Q: The target is a DUF2493 domain-containing protein from Coprobacillaceae: MAKVVIAGPRNFTNKEFIFSKLLELEILYHDGKDWTEIVEGGAKGVDTIAKQYAEEFSYPLKEFPADWDKYGKSAGPLRNQQMAEYSDVLIAFYNGSRGTSNIIKQAMQHGLTIHIIPIQ

The starting binder is a nanobody, numbered sequentially rather than by an antibody scheme: QVQLVESGGALVQPGGSLRLSCAASGFTLYGAEVRWYRQAPGKEREWVAGMQVEYDIISYEDSVKGRFTISRDDARNTVYLQMNSLKPEDTAVYYCNVYVRREYWGQGTQVTVSS

This is the structural model for those sequences.
């Protein structure tokens, strides 16, 4: 049973690609039966599409928005830490961006299983 | 047969250096998440450093940053932890943890830093 973080850049919006990769990964998790919750960070791009995936495939959703007003430039990393502490699996759509690199590093620290899906 | 074997633990003086090895057989470390953990007597196991081997994404726990370096040797299918400027508080059993399709643990190697 696994809480799954889905993360990636704010400017990657290819829904068909994201959905296809998530469906492929579900195979490793008894066709998604092991996925108890989808977790995302409330940003544009991949986070928004992860929310759409949870809605379309009827997964519970947990959103961790960054509190930019309270934490400023630390808000993103603090939100990523919260997601890593909460979750069991990370699926990262990765093009080398600093935000996605941060959640991958947090996931390593917190013992998450990590799936990296390369994108442009 | 699948194995992870740690080695390189020893008794060293404060300020000394050690290199730990985590050698895999029966599977490739390429694409793996490799993590080093340590556990001192009477304490919980703690994460020390990690590497995602395919993309060379590396992270360290704050107290070892700048002193410890994780690296790999693909030809030997081995990940290393170079530990410099060792302190008595680094004394622990060090464990290699690898995830590639499933989780593997080594047996641990003892590091003792003492005068």
């Amino acid at each position: 049973m696994a809480k799954v973080v889905i993360a990636g850049p704010r400017n990657f919006t290819n829904k068909e690609f994201i959905f296809s990769k998530l469906l492929e990964l579900e195979i490793l998790y008894h066709d998604g039966k092991d996925w108890t919750e989808i977790v995302e960070g409330g940003a544009k791009g991949v986070d928004t599409i992860a929310k759409q995936y949870a809605e379309e495939f009827s997964y519970p959703l947990k959103e961790f928005p960054a509190d930019w007003d309270k934490y400023g430039k630390s808000a993103g990393p603090l939100r990523n830490q919260q997601m890593a502490e909460y979750s069991d699996v990370l699926i990262a759509f990765y093009n080398g961006s600093r935000g996605t690199s941060n959640i991958i590093k947090q996931a390593m620290q917190h013992g998450l299983t990590i799936h990296i899906i390369p994108i442009q | 047969q699948v194995q992870l074997v740690e080695s390189g633990g020893a008794l060293v003086q404060p300020g000394g250096s050690l290199r730990l090895s985590c050698a895999a057989s029966g599977f490739t470390l390429y694409g793996a998440e490799v993590r080093w953990y340590r556990q001192a007597p009477g304490k919980e196991r703690e994460w020390v450093a990690g590497m995602q081997v395919e993309y060379d994404i590396i992270s360290y726990e704050d107290s070892v940053k700048g002193r410890f370096t994780i690296s790999r040797d693909d030809a030997r299918n081995t990940v290393y932890l170079q530990m410099n400027s060792l302190k008595p508080e680094d004394t622990a059993v060090y464990y290699c943890n690898v995830y590639v399709r499933r989780e593997y643990w080594g047996q641990g190697t003892q590091v003792t830093v003492s005068s």

Where do they meet?

A: At a patch combining the target's helical Ile104, Lys105, Met108 and Gln109, loop residues Gly111 and Leu112, and strand residues including Tyr94, Thr113, Ile114 and Ile116. All structures and outcomes here are computed, and none has been checked by experiment. Each trial modifies the template, meaning the best design so far.

Q: Trial 1 makes Y55E and I57L in CDR2. The binder's Tyr55 rests on the target's Tyr94 and Ile116, and its Ile57 on Tyr94, Ile104, Lys105 and Met108. Briefly, what happens to predicted binding?

A: It is greatly impaired, and no reliable complex emerges. Trading a ring for a charge probably suits this greasy surface poorly, though leucine's different branching may also matter.

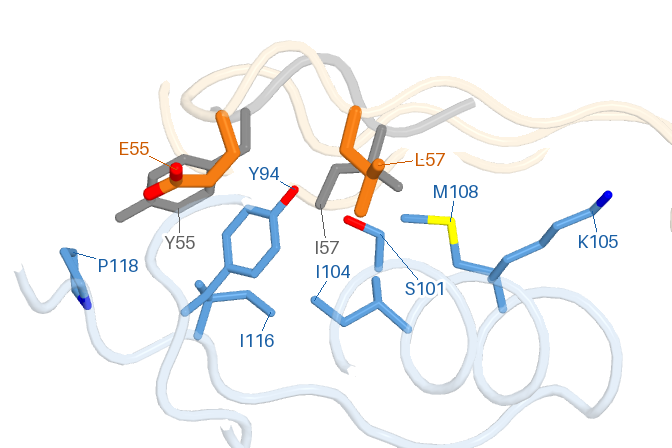
Y55E and I57L near target Tyr94, Ile104 and Ile116, with old side chains gray, new ones orange and target residues blue. These views use one predicted model apiece and draw its polar contacts as dashes; a bond that most other predictions lack is treated as absent in the text.

Q: Trial 2 combines R35D, I57K and Y99F. Arg35 in CDR1 hydrogen-bonds to the backbone of target Met108 and Leu112, Ile57 covers the hydrophobic patch, and Tyr99 in CDR3 touches Thr113. Does the modelled binder become less sticky?

A: Yes, far less, with no dependable pose. Aspartate cannot donate arginine's hydrogen bonds, and lysine brings charge to a nonpolar spot. Either could be responsible.

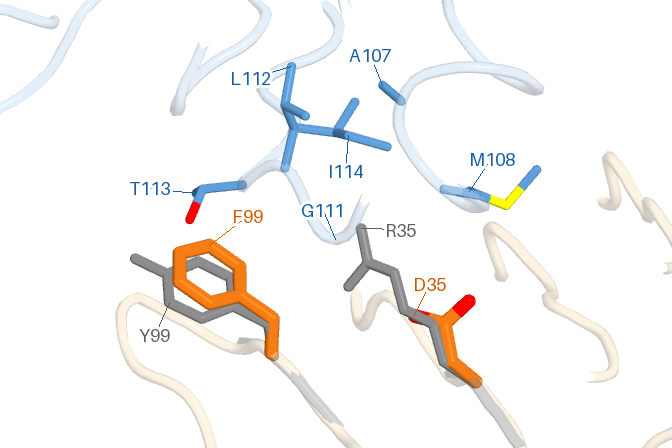
R35D and Y99F, overlaid on the template's pose, near target Met108, Leu112 and Thr113.

Q: Trial 3 brings Q52I in CDR2, with R101G and E103R in CDR3. Gln52 touches target Ile116, while the other two make no lasting contact. In which direction is binding predicted to move?

A: Upward, so this becomes the template. Ile52 reaches the target's Ile104 and Met108 as well as Ile116, Arg103 grazes Leu112 and Thr113, and Gly101 stays clear. Glu33 loses its packing on Ile114, Arg35 its bond to Met108, and Ile57 its contact with Met108. A nonpolar residue among nonpolar neighbours plausibly helps, but the changes are not separated.

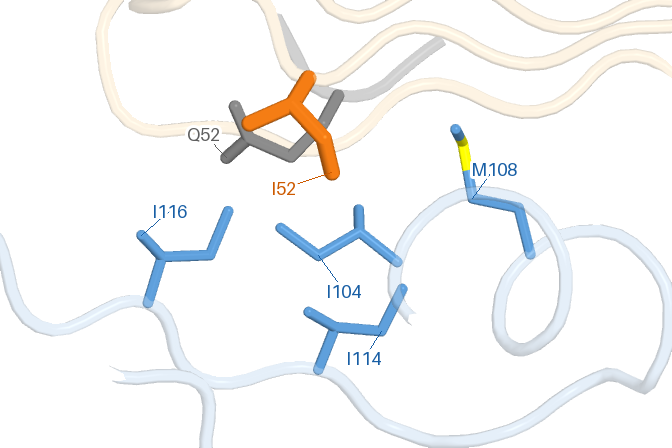
Q52I among target Ile104, Met108, Ile114 and Ile116.

Q: Trial 4 is Y99W, where the tyrosine lies against target Thr113. Does the prediction favour or disfavour it?

A: Neither, and the template stays. Tryptophan touches the same threonine, so its larger ring seems to add nothing.

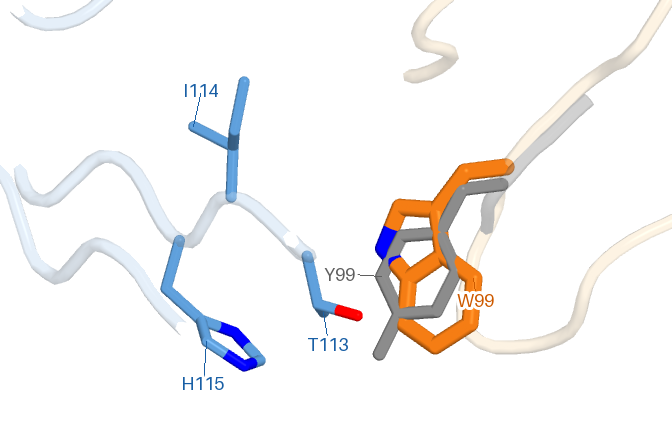
Y99W beside target Thr113, Ile114 and His115.

Q: Trial 5 pairs G50E with I52V. Gly50 in CDR2 just brushes target Met108, and Ile52 meets Ile104, Met108 and Ile116. How does the computed interaction alter?

A: It is sharply diminished, leaving no trustworthy pose. Glutamate may crowd Met108, while valine may fill the neighbouring space less well.

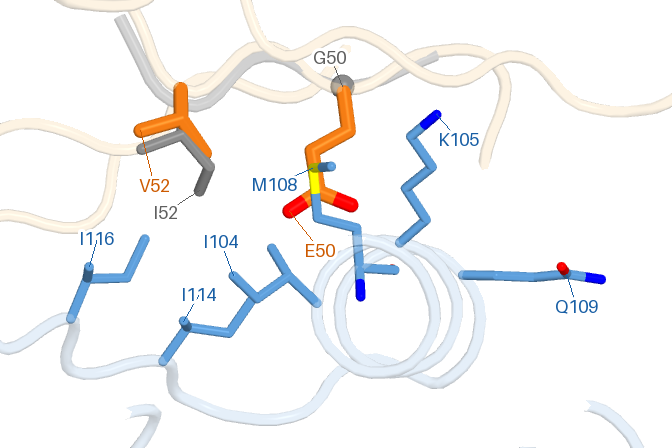
G50E and I52V, overlaid on the template's pose, near target Met108 and Ile116.

Q: Trial 6 makes T28S, at a position with no stable target contact, and S59N, where the CDR2 serine touches target Lys105. Is that a predicted gain or loss?

A: Seemingly a gain, and both changes carry forward. Asn59 contacts Lys105 and Met108, while Ser28 stays clear. The binder's framework Asp62 now forms a salt bridge with Lys105, Tyr55 shifts from Tyr94 to Pro118, and Ile57 from Lys105 to Ile116. That resettling may explain the benefit, though neither change is tried alone.

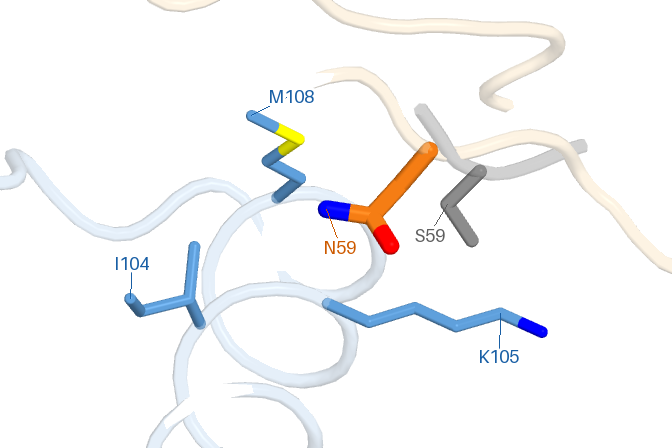
S59N near target Ile104, Lys105 and Met108.

Q: Trial 7 is E33D in CDR1, where the glutamate only grazes target Met108, Leu112 and Ile114. Its predicted effect on binding?

A: Binding improves, giving a new template. Asp33 just brushes Ile114, and Arg35 stops packing on Gly111. The contacts don't explain the gain, though a shorter side chain may keep its charge away from nonpolar residues.

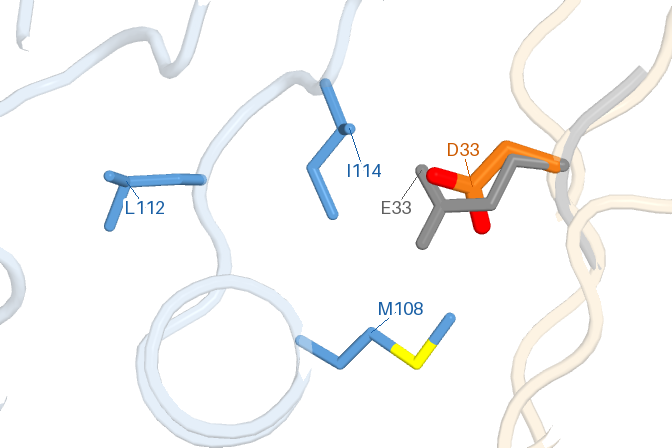
E33D near target Met108, Leu112 and Ile114.

Q: Trial 8 combines D33E, R35S and N59D. Asp33 skims target Ile114, Arg35 lies on Met108 and bonds to Leu112's backbone, and Asn59 touches Lys105 and Met108. Is the binder expected to be less sticky?

A: Yes, much less. Glu33 gains a backbone hydrogen bond to Ile114, as does framework Trp47 to Met108. However, Ser35 loses touch with the target, Asp59 keeps only Lys105, and Asp62's salt bridge disappears. Those losses apparently outweigh the new bonds.

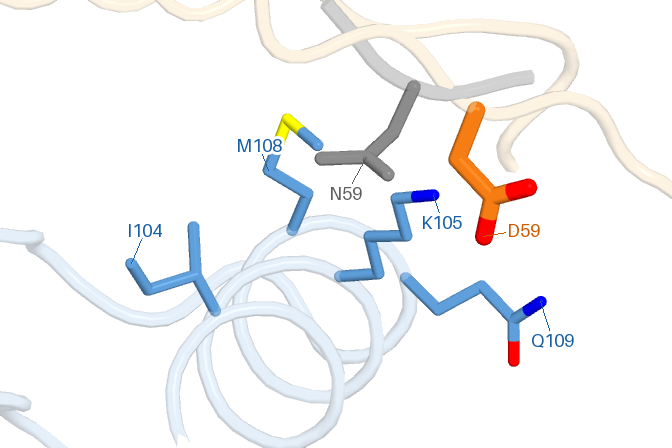
N59D near target Lys105, Met108 and Gln109.

Q: Trial 9 makes R35S, I57P and Y99D. Arg35 holds target Met108 and Leu112, Ile57 sits against Tyr94, Ile104 and Ile116, and Tyr99 against Thr113. Which way does predicted binding go?

A: Steeply downward, with no reliable placement. Three contacting side chains shrink at once, and proline may also distort CDR2.

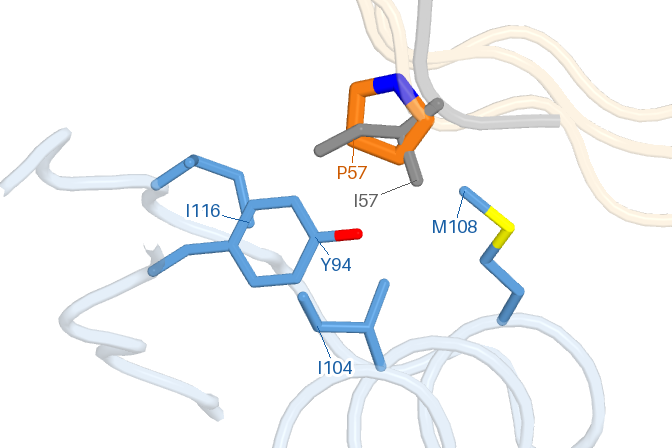
I57P near target Tyr94, Ile104 and Ile116.

Q: Trial 10 pairs R35I with I57L, replacing the arginine bonded to target Leu112 and the isoleucine on Tyr94, Ile104 and Ile116. Does that favour binding in the model?

A: It strongly disfavours it, and the pose becomes uncertain. Both replacements are hydrophobic, but isoleucine's side chain cannot hydrogen-bond, and leucine may fit differently.

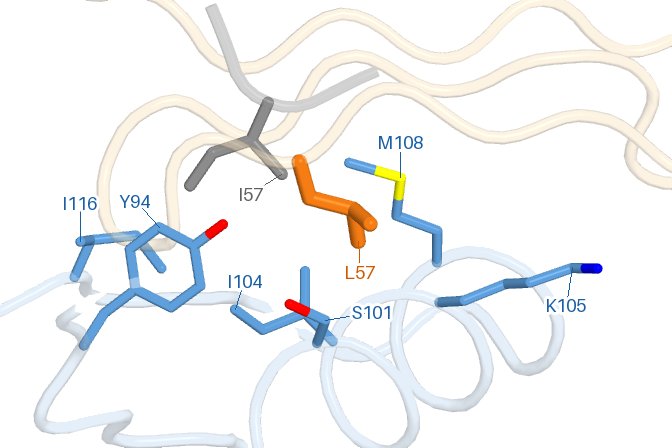
I57L, overlaid on the template's pose, near target Tyr94, Ile104 and Ile116.

Q: Trial 11 makes V100K and R103N in CDR3. Val100 has no regular target contact, while Arg103 now hydrogen-bonds to target Thr113. What becomes of the predicted interaction?

A: It is essentially unaltered, so the template stays. Neither new residue holds on to the target, which suggests the Thr113 bond is dispensable.

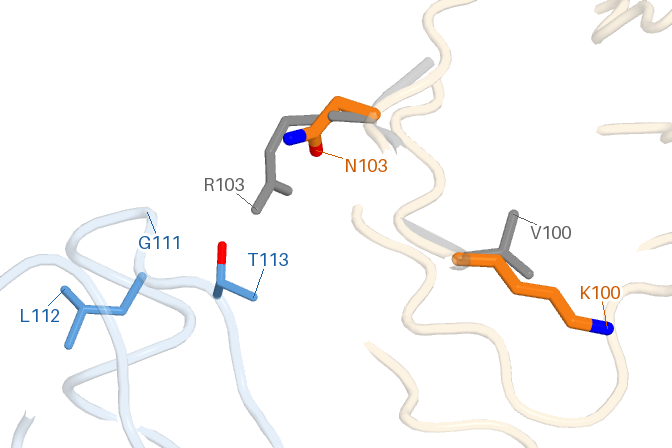
V100K and R103N, with target Gly111, Leu112 and Thr113.

Q: Trial 12 combines D33Q, I57V and Y99W. Asp33 brushes target Ile114, Ile57 meets Tyr94, Ile104 and Ile116, and Tyr99 meets Thr113. A computed gain or loss?

A: Seemingly a large loss. Gln33 bonds to Ile114's backbone and Arg35 adds backbone bonds to Ala107 and Met108, but Val57 swaps its former partners for Met108, and Arg103's bond goes. Trp99 still touches Thr113. Since Y99W was neutral earlier, suspicion falls on the lost packing at 57 or the longer residue at 33.

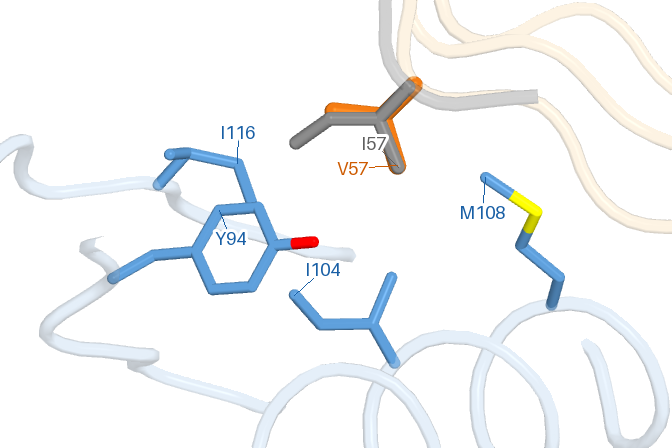
I57V near target Tyr94, Ile104, Met108 and Ile116.

Q: Trial 13 brings I52F, I57M and R103L. Ile52 now rests on target Met108, Ile114 and Ile116, Ile57 on Tyr94, Ile104 and Ile116, and Arg103 bonds to Thr113. And predicted binding?

A: It is severely impaired, with no convincing complex. Phenylalanine and methionine are both nonpolar, so the patch may demand a particular shape as well.

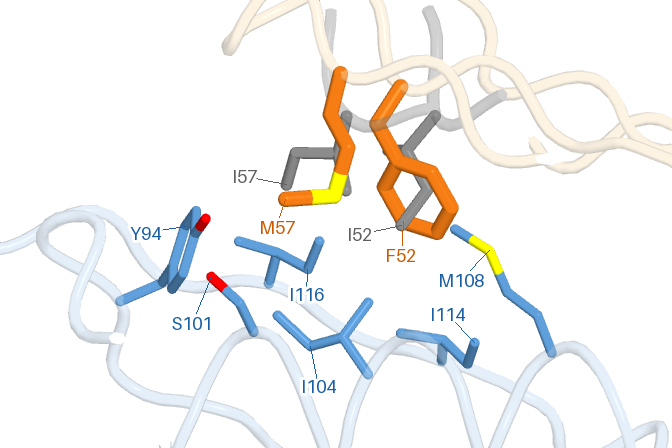
I52F and I57M near target Ile104, Met108, Ile114 and Ile116.

Q: Trial 14 makes D33Y, Y55T and I57L. Asp33 skims target Ile114, Tyr55 covers Ile116 and Pro118, and Ile57 touches Tyr94, Ile104 and Ile116. Is the modelled binder less sticky?

A: Yes, far less, and its pose is unresolved. Tyrosine may crowd position 33, threonine offers less surface at 55, and leucine reshapes 57. Their shares cannot be told apart.

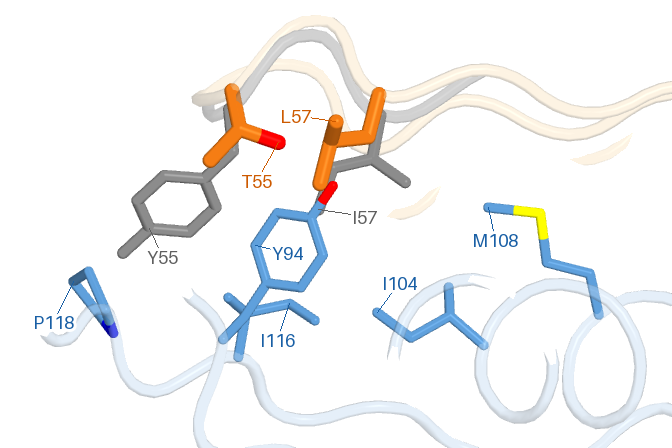
Y55T and I57L, overlaid on the template's pose, near target Tyr94, Ile116 and Pro118.

Q: Trial 15 combines R35L, G50S and Y55K. Arg35 engages target Met108 and Leu112, Gly50 grazes Met108, and Tyr55 lies on Ile116 and Pro118. Where is binding predicted to go?

A: Far downward, with no credible pose. Leucine cannot make the bond to Leu112, serine may crowd Met108, and lysine probably replaces the ring poorly.

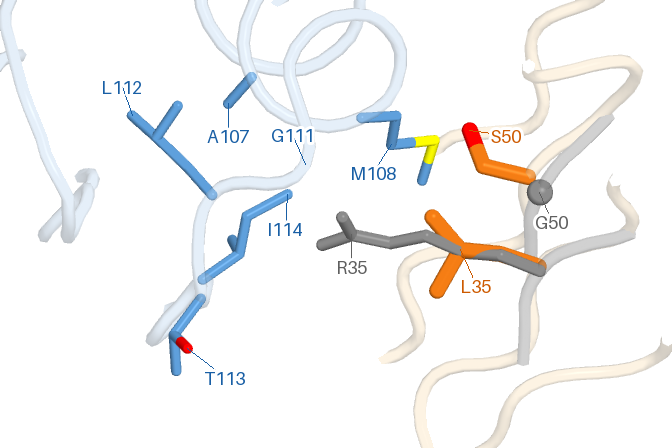
R35L and G50S, overlaid on the template's pose, near target Met108 and Leu112.

Q: Trial 16 is N59Y, where the asparagine touches target Lys105 and Met108. Does it favour or disfavour computed binding?

A: It disfavours it. Tyr59 keeps both contacts, adds Ile104 and hydrogen-bonds to the target's Ser101. The contacts don't explain the decline, and touching more of the target is evidently no guarantee.

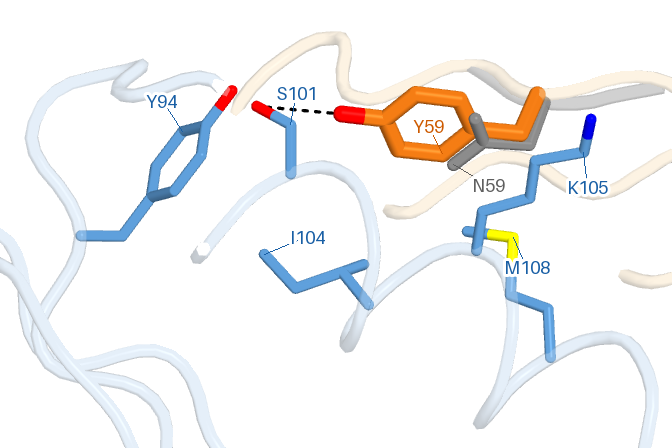
N59Y near target Ser101, Ile104, Lys105 and Met108.

Q: Which design is best overall?

A: The one from trial 7, carrying T28S, E33D, Q52I, S59N, R101G and E103R. Its modelled interface is confident, and it is predicted to bind far better than the start: QVQLVESGGALVQPGGSLRLSCAASGFSLYGADVRWYRQAPGKEREWVAGMIVEYDIINYEDSVKGRFTISRDDARNTVYLQMNSLKPEDTAVYYCNVYVGRRYWGQGTQVTVSS

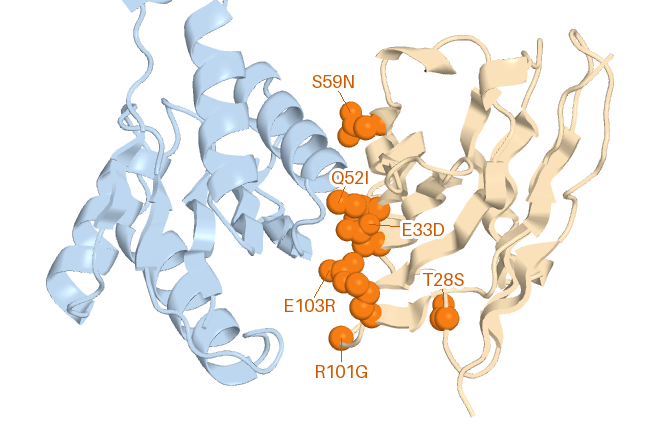
The final complex, with the target pale blue, the binder pale orange and side chains that differ from the start as orange spheres.

Q: What does this target want from a binder?

A: The predictions favour close-fitting hydrophobic cover, with the binder's Ile52, Ile57 and Tyr55 over the target's Tyr94, Ile104, Met108, Ile114, Ile116 and Pro118, and Trp47 against Met108 and Gln109. Around that, they favour Arg35 bonding to Leu112's backbone, Asp62 pairing with Lys105, aspartate over glutamate at 33, and asparagine over tyrosine at 59. Position 99 accepts either tyrosine or tryptophan, and Arg103 appears replaceable.

They argue against charge in the hydrophobic centre, adding a side chain at Gly50, and replacing Arg35, Tyr55 or Ile57, even with similar residues at 57. Those warnings all come from combined changes, so each position's individual importance remains an inference.